# Side-chain swaps in a minibinder for a plant leucine-rich repeat protein

The target was a leucine-rich repeat-containing N-terminal plant-type domain-containing protein from Pentapetalae.

Target sequence: MTEDTNSFCLPKPGDCSPRVTTLLSISRSFGYPVKLAQNWKGNDPCTDWLGITCSNGNISVVNFAKMDLNGTISPDFSSLKSLQRLILANNNLIGTIPQELITLPALTELDVSNNKLYGKVPSFRDNVVINTNGNLDIGKDNSELTPEEEILKGHLVQQIWLHQILLLLAEKLLVE

Starting binder: MKNMTRDEKIEELESLGKRLTGALIILVKLLESGNGNRSMIEITSSDYQEDLADFIEVARELAQ

The two are predicted to dock like this:
Amino acid sequence: MTEDTNSFCLPKPGDCSPRVTTLLSISRSFGYPVKLAQNWKGNDPCTDWLGITCSNGNISVVNFAKMDLNGTISPDFSSLKSLQRLILANNNLIGTIPQELITLPALTELDVSNNKLYGKVPSFRDNVVINTNGNLDIGKDNSELTPEEEILKGHLVQQIWLHQILLLLAEKLLVE
Amino acid sequence: MKNMTRDEKIEELESLGKRLTGALIILVKLLESGNGNRSMIEITSSDYQEDLADFIEVARELAQ
């Protein structure tokens, strides 16, 4: 084994892969998922990293579905320029879909279904299949909603947003 | 402000515990690299310390 530890990056003045740094930053935004932390090792994410699939040595699929992820979707995914499919379905993600993701030149699929995302969906190219279902606060184009549906959705979004804000405040300010 | 219920505190401890576990695993692997990603080491260590403080505080409240 040329990789004789669970470490990231080589321990000498060799290169530390920017993709490792990017993926660790992404993992941080998801709350340091234990499954990823336990599995990910070495300096090459294309070699047996959970959730990472490569094509011709480049990261082409990131699939973290059903991994009990929390926190937010990192804009640093936009640094993975070969990314074709990003699958984050069935987690507990909050926040918005980062605008930066529209810059991904190879992206054809974004599945963020069944999370707690809110806000506007960025304007992706027409050939990108986007699944945002199951995010009650997501601000899709609602031009076809009836006035009553628009009012109800607005109240639901505000209540969920207020609840998320209150939970975040409680976590940070318990002693006040 | 609002006090968390007992069930909410238990859920918070579980969440913080998972974050602490993942952050510690990552930090150990970063430190094993020796001259690796110093900024990630500093960021991860700071997150770990903050989450540990929160964990201890919630745990103390549950013990009351």
């Amino acid at each position: 084994m040329t990789e004789d530890t669970n470490s990231f990056c080589l321990p000498k003045p060799g290169d530390c892969s920017p993709r490792v740094t990017t993926l660790l930053s992404i993992s941080r935004s998801f709350g340091y998922p234990v499954k990823l932390a336990q599995n990910w090792k070495g300096n090459d994410p294309c070699t047996d990293w959970l959730g990472i699939t490569c094509s011709n040595g480049n990261i082409s699929v990131v699939n973290f579905a059903k991994m009990d992820l929390n926190g937010t979707i990192s804009p640093d995914f936009s640094s993975l320029k070969s990314l074709q499919r990003l699958i984050l379905a069935n987690n507990n993600l909050i926040g918005t879909i980062p605008q930066e993701l529209i810059t991904l030149p190879a992206l054809t699929e974004l599945d963020v279904s069944n999370n707690k995302l809110y806000g506007k969906v960025p304007s992706f190219r027409d050939n990108v299949v986007i699944n945002t279902n199951g995010n009650l606060d997501i601000g899709k184009d609602n031009s076809e909603l009836t006035p009553e549906e628009e009012i109800l959705k607005g109240h639901l979004v505000q209540q969920i947003w207020l609840h998320q804000i209150l939970l975040l405040l409680a976590e940070k300010l318990l002693v006040e | 402000m609002k006090n968390m219920t007992r069930d909410e505190k238990i859920e918070e401890l579980e969440s913080l515990g998972k974050r602490l576990t993942g952050a510690l695993i990552i930090l150990v692997k970063l430190l094993e690299s020796g001259n690796g990603n110093r900024s990630m080491i500093e960021i991860t260590s700071s997150d770990y310390q903050e989450d540990l403080a929160d964990f201890i505080e919630v745990a103390r409240e549950l013990a009351q």

All structures and binding changes described here were predicted by computer, and none was measured experimentally.

## The two binder helices

The first candidate changed binder glycine 36 to serine and methionine 40 to aspartate, and was expected to match the affinity of the parent, the best design so far. Met40 had packed against target Leu24, whereas in a shifted pose Asp40 hydrogen-bonded to target Thr21, perhaps offsetting the lost hydrophobic contact. Position 36 only grazed the target either way. The starting design remained the parent.

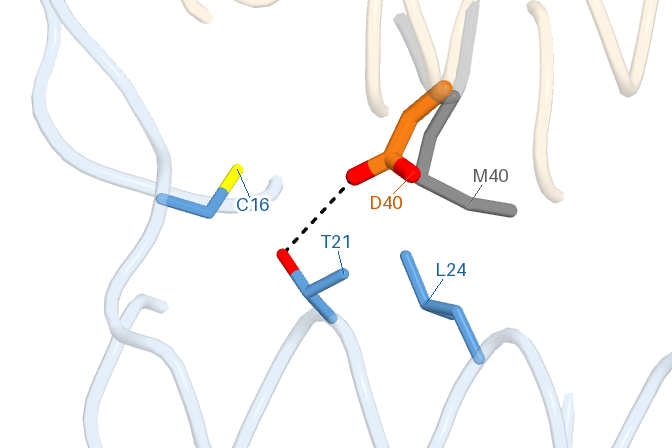
Methionine 40 to aspartate near target Cys16, Thr21 and Leu24, with the old side chain gray, the new one orange and target residues blue. Here and below, any dashes link polar atoms that lie close in one sampled model; the text follows the consensus of the predictions, so the two can differ.

Swapping glycine 22 to arginine and glutamate 32 to arginine was expected to reduce affinity sharply, and no reliable complex emerged. Gly22 had lain just beside target Tyr32, Val34 and Ala37, possibly leaving no room for a long side chain. Glu32 had brushed target Asn6 and Ser7.

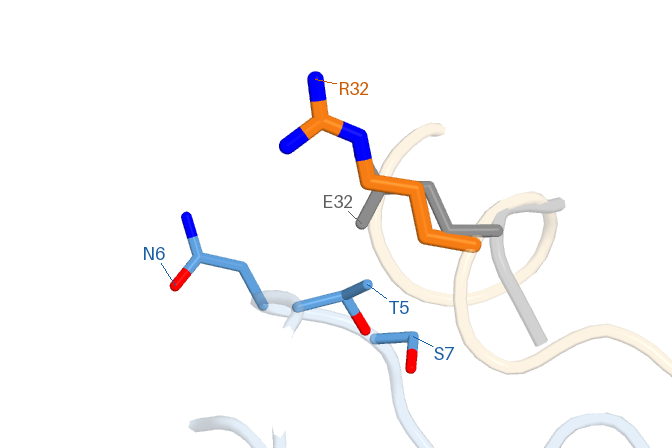
Glutamate 32 to arginine beside target Thr5, Asn6 and Ser7.

The next candidate combined arginine 19 to histidine, asparagine 35 to alanine, aspartate 54 to glutamate and glutamate 57 to arginine, and was expected to reduce affinity. As the pose shifted, His19 retained target Gly31 and added Tyr32, but Ala35 lost the asparagine's packing against target Pro11 and Lys12, a possible cause. Positions 54 and 57 made no lasting contact.

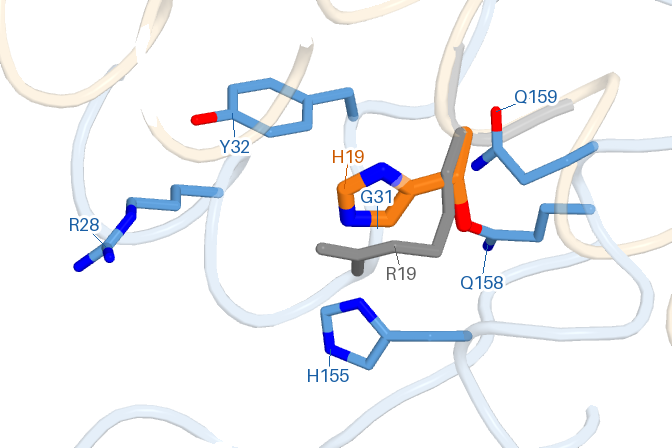
Arginine 19 to histidine with target Arg28, Gly31, Tyr32, His155, Gln158 and Gln159.

## The surface around target Phe8 and Ala37

With lysine 29 to tyrosine and glutamate 32 to aspartate, predicted affinity fell steeply. Lys29 had packed against target Asn6 and Phe8 and hydrogen-bonded to the backbone of Ala37, Gln38 and Trp40. A lysine ammonium group can serve several carbonyls at once, as tyrosine cannot. This may explain why the binder found no dependable position, though the swap was not isolated.

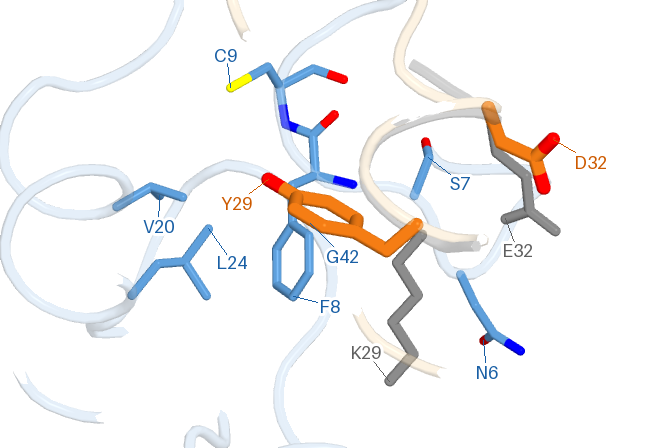
Lysine 29 to tyrosine and glutamate 32 to aspartate among target Asn6, Ser7, Phe8, Cys9 and Leu24.

Isoleucine 25 to tyrosine, serine 33 to tryptophan, asparagine 37 to serine and threonine 44 to leucine were together expected to reduce affinity greatly. On the target, Ile25 had rested against Ala37 and Gln38, Ser33 against Cys9 and Thr44 against Tyr32, while Asn37 had hydrogen-bonded to Thr21. The new aromatic rings may have crowded the interface, but no trustworthy structure was available to show it.

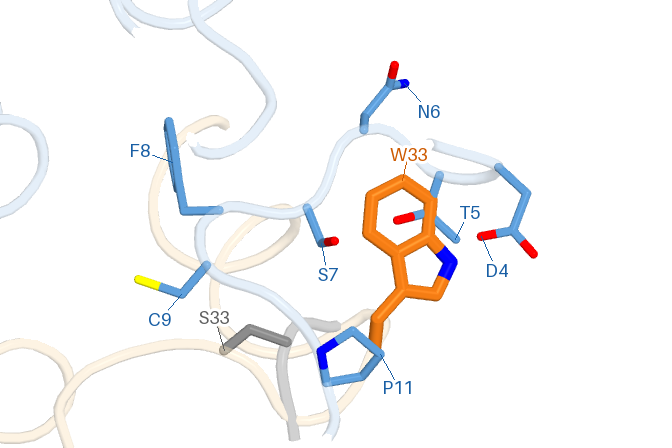
Serine 33 to tryptophan beside target Asp4 through Cys9 and Pro11.

A severe loss of affinity was also predicted for glutamate 12 to lysine with isoleucine 25 to lysine, which left the binder's placement uncertain. Glu12 had made no regular contact, so suspicion fell on replacing the branched hydrocarbon against target Ala37 and Gln38 with a flexible, charged chain.

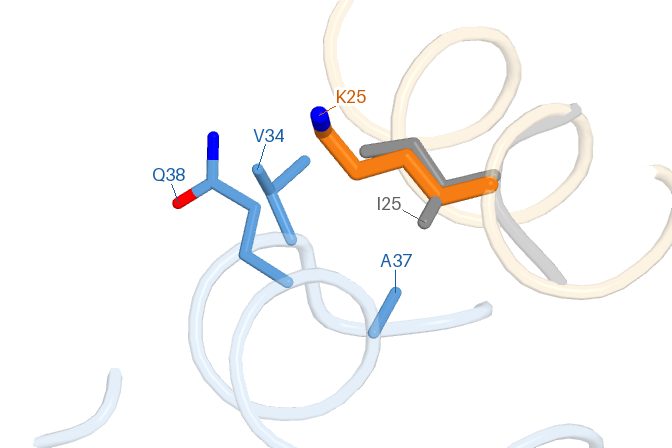
Isoleucine 25 to lysine near target Val34, Ala37 and Gln38.

Another candidate carried methionine 1 to tryptophan, glycine 36 to serine, aspartate 47 to asparagine and aspartate 54 to alanine. It was expected to reduce affinity markedly and gave no credible complex. Of these positions only Asp47 had engaged the target closely, packing against Arg28 and Tyr32, forming a salt bridge with the former and hydrogen-bonding to the latter. Asparagine preserves the shape without the charge, which pointed tentatively to the salt bridge.

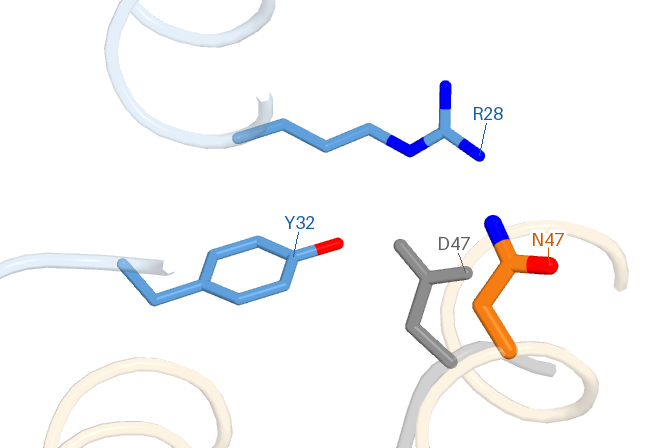
Aspartate 47 to asparagine facing target Arg28 and Tyr32.

Leucine 30 to proline, paired with aspartate 54 to glutamine, was expected to weaken binding drastically. Leu30 had covered target Phe8 and Leu24, while Asp54 lacked a steady partner. Proline offers less hydrophobic reach and can distort a helix, and either could explain the absence of a settled pose.

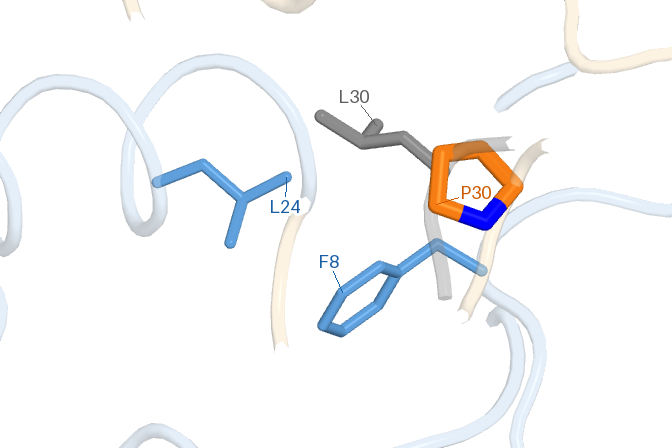
Leucine 30 to proline beside target Phe8 and Leu24.

Lysine 18 to tryptophan, arginine 19 to lysine, threonine 21 to valine and leucine 30 to phenylalanine left predicted affinity about level. The pose shifted, and Trp18 exchanged a salt bridge with target Asp68 for packing against Val34. Lys19 and Val21 preserved contacts with target Gly31 and Val34, respectively, and Phe30 added target Cys16 to Phe8 and Leu24. Gains and losses may have cancelled, and the parent was retained.

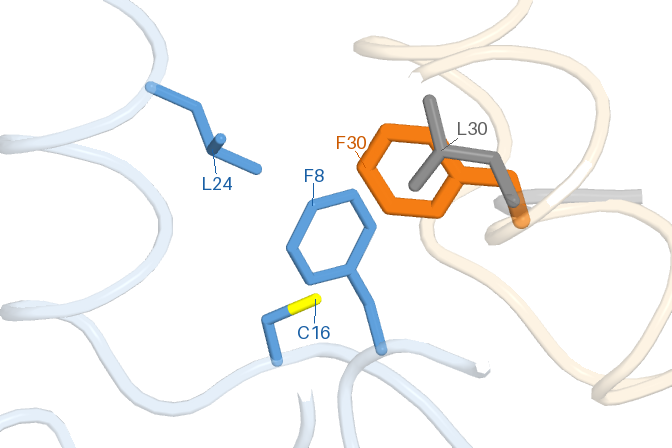
Leucine 30 to phenylalanine among target Phe8, Cys16 and Leu24.

## The first helix and its periphery

Glutamate 11 to lysine with leucine 24 to serine was expected to enhance affinity, and this candidate became the parent. Neither binder position touched the target consistently before or after, so their contacts did not explain the gain. The pose did shift, suggesting an indirect effect.

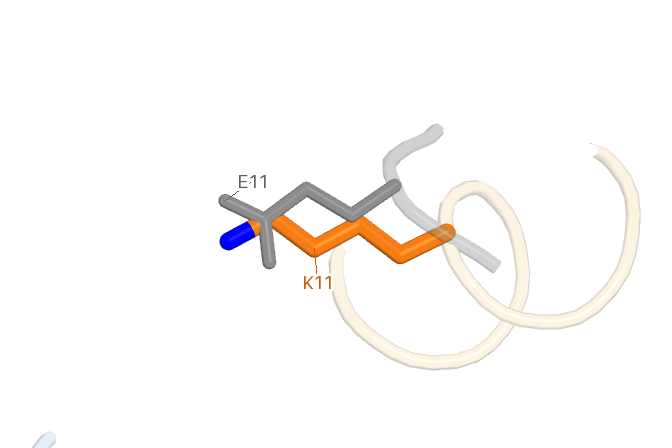
Glutamate 11 to lysine, with no target residue close enough to draw.

Against this parent, glutamate 14 to isoleucine with glycine 36 to serine was expected to reduce affinity substantially, with no reliable pose. Glu14 had no stable partner, and Gly36 now skimmed target Gly14, Asp15 and Cys16. Ser36 had been tolerated in the first candidate, so the shifted setting or Ile14 may have mattered, but the contacts left this unresolved.

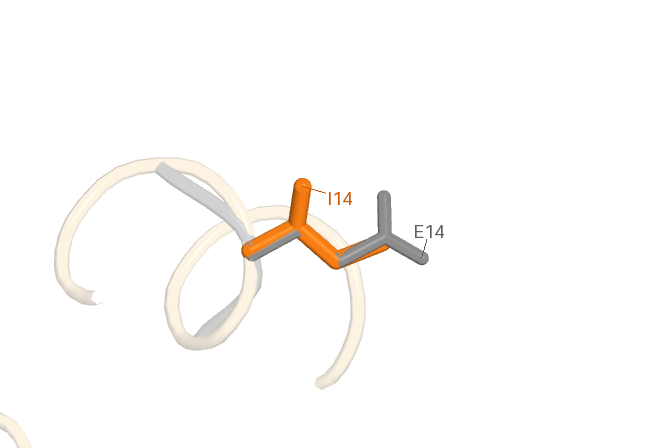
Glutamate 14 to isoleucine, with no target residue within drawing range.

Predicted affinity dropped heavily with glutamate 8 to tyrosine, isoleucine 26 to leucine, leucine 30 to valine and glycine 36 to isoleucine. Ile26 had fitted against target Phe8, Leu24 and Ala37, and Leu30 against Phe8, whereas Glu8 had stood clear. No convincing complex formed, perhaps because the hydrophobic patch required particular shapes or because Ile36 crowded the nearby target loop.

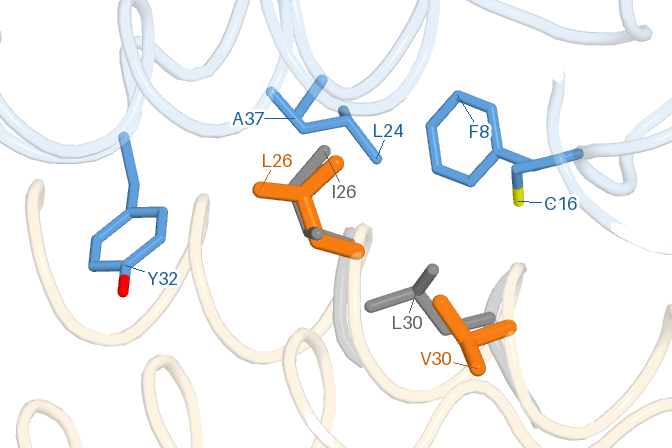
Isoleucine 26 to leucine and leucine 30 to valine with target Phe8, Cys16, Leu24, Tyr32 and Ala37.

Threonine 21 to isoleucine with leucine 30 to lysine was likewise expected to reduce affinity severely, leaving the pose undetermined. Binder Thr21 had packed against target Val34 and had earlier accepted valine. The likelier cause was therefore the charge introduced where Leu30 had met target Phe8.

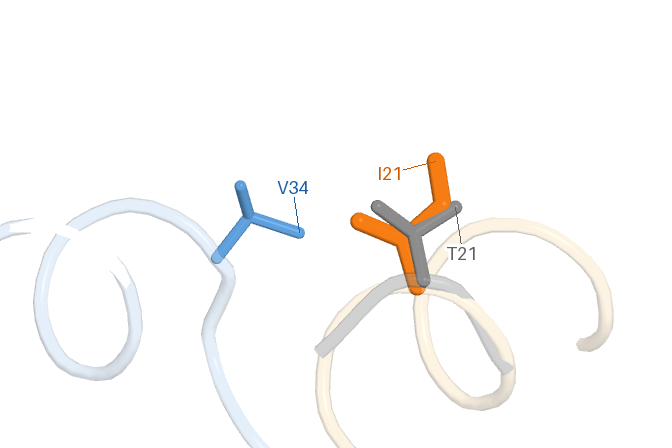
Threonine 21 to isoleucine next to target Val34.

Serine 15 to arginine, glutamate 32 to proline, serine 33 to glycine and phenylalanine 55 to tyrosine were jointly expected to enhance affinity, and all passed into the new parent. The binder adopted a different pose. Pro32 packed against target Ser7 as Glu32 had, while Gly33 grazed target Leu10 in place of Ser7, Phe8, Cys9 and Gly14. Positions 15 and 55 still lacked steady contacts. Proline and glycine may have reshaped the helix end, although no single swap could be credited.

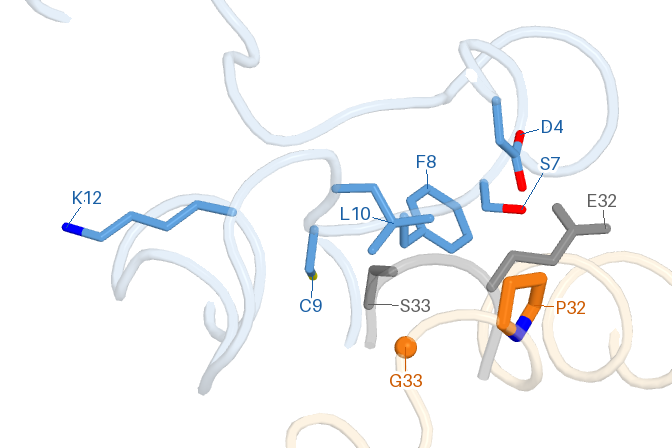
Glutamate 32 to proline and serine 33 to glycine beside target Asp4, Ser7, Phe8, Cys9, Leu10 and Lys12.

## Target Arg28 and Tyr32, and the binder's N terminus

Alanine 23 to leucine, isoleucine 25 to proline, isoleucine 43 to leucine and aspartate 47 to leucine were expected to reduce affinity profoundly, and yielded no dependable structure. Ala23 had packed against target Tyr32, Ile25 against Ala37 and Gln38, and Ile43 against Arg28. Leu47 could reproduce neither the aspartate's salt bridge nor its hydrogen bond, and Pro25 risked kinking the helix.

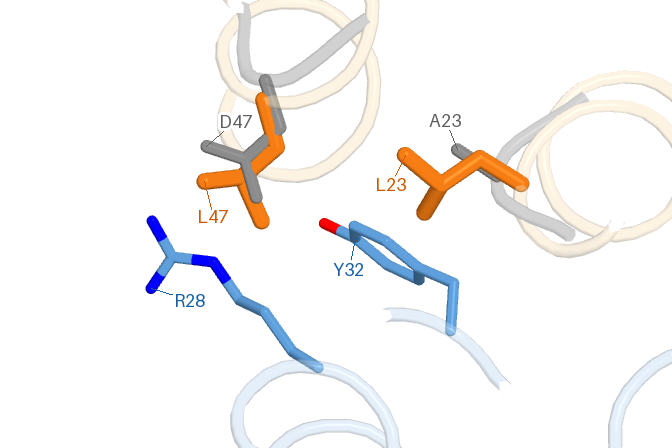
Alanine 23 to leucine and aspartate 47 to leucine near target Arg28 and Tyr32.

No appreciable change in affinity was expected from methionine 1 to phenylalanine with arginine 15 to glutamate. In a shifted pose, Glu15 gained a hydrogen bond to target Asn70, but position 1 lost its slight contact with target His163, and binder Arg19 no longer packed against target Tyr32. These changes may have balanced, and the parent was kept.

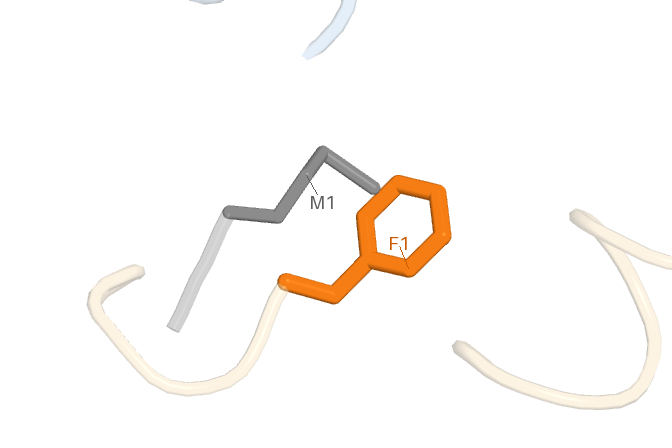
Methionine 1 to phenylalanine, with no target residue near enough to show.

## What the target wanted from a binder

The best design overall carried Lys11, Arg15, Ser24, Pro32, Gly33 and Tyr55. It had a confidently modelled interface and was expected to enhance affinity greatly over the start.

Final binder: MKNMTRDEKIKELERLGKRLTGASIILVKLLPGGNGNRSMIEITSSDYQEDLADYIEVARELAQ

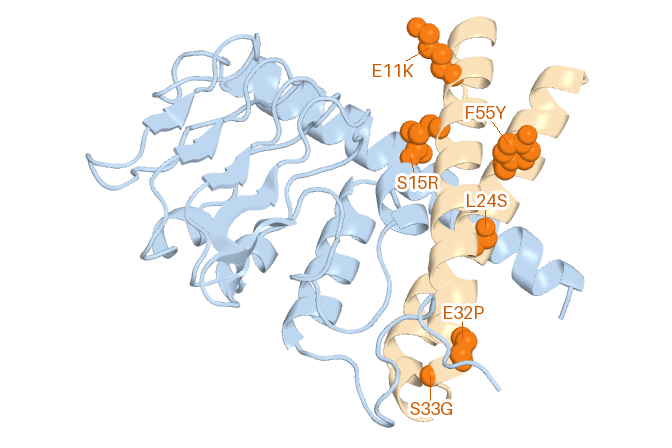
The final complex, with the target pale blue, the binder pale orange and side chains that differ from the start as orange spheres.

The predictions favored a hydrophobic first-helix face, with binder Ile25 against target Ala37 and Gln38, Ile26 against Phe8 and Ala37, and leucine or phenylalanine at position 30 against Phe8. They favored keeping binder Lys29 for the backbone of target Ala37, Gln38 and Trp40, and Asp47 for target Arg28 and Tyr32, flanked by binder Ala23, Ile43 and Thr44. Binder positions 18, 19, 21 and 40 appeared more accommodating.

They disfavored bulk at binder position 22, lysine or proline at 25 and 30, and removal of the charge at 29 or 47. Since every candidate combined swaps, each of these preferences remained an inference.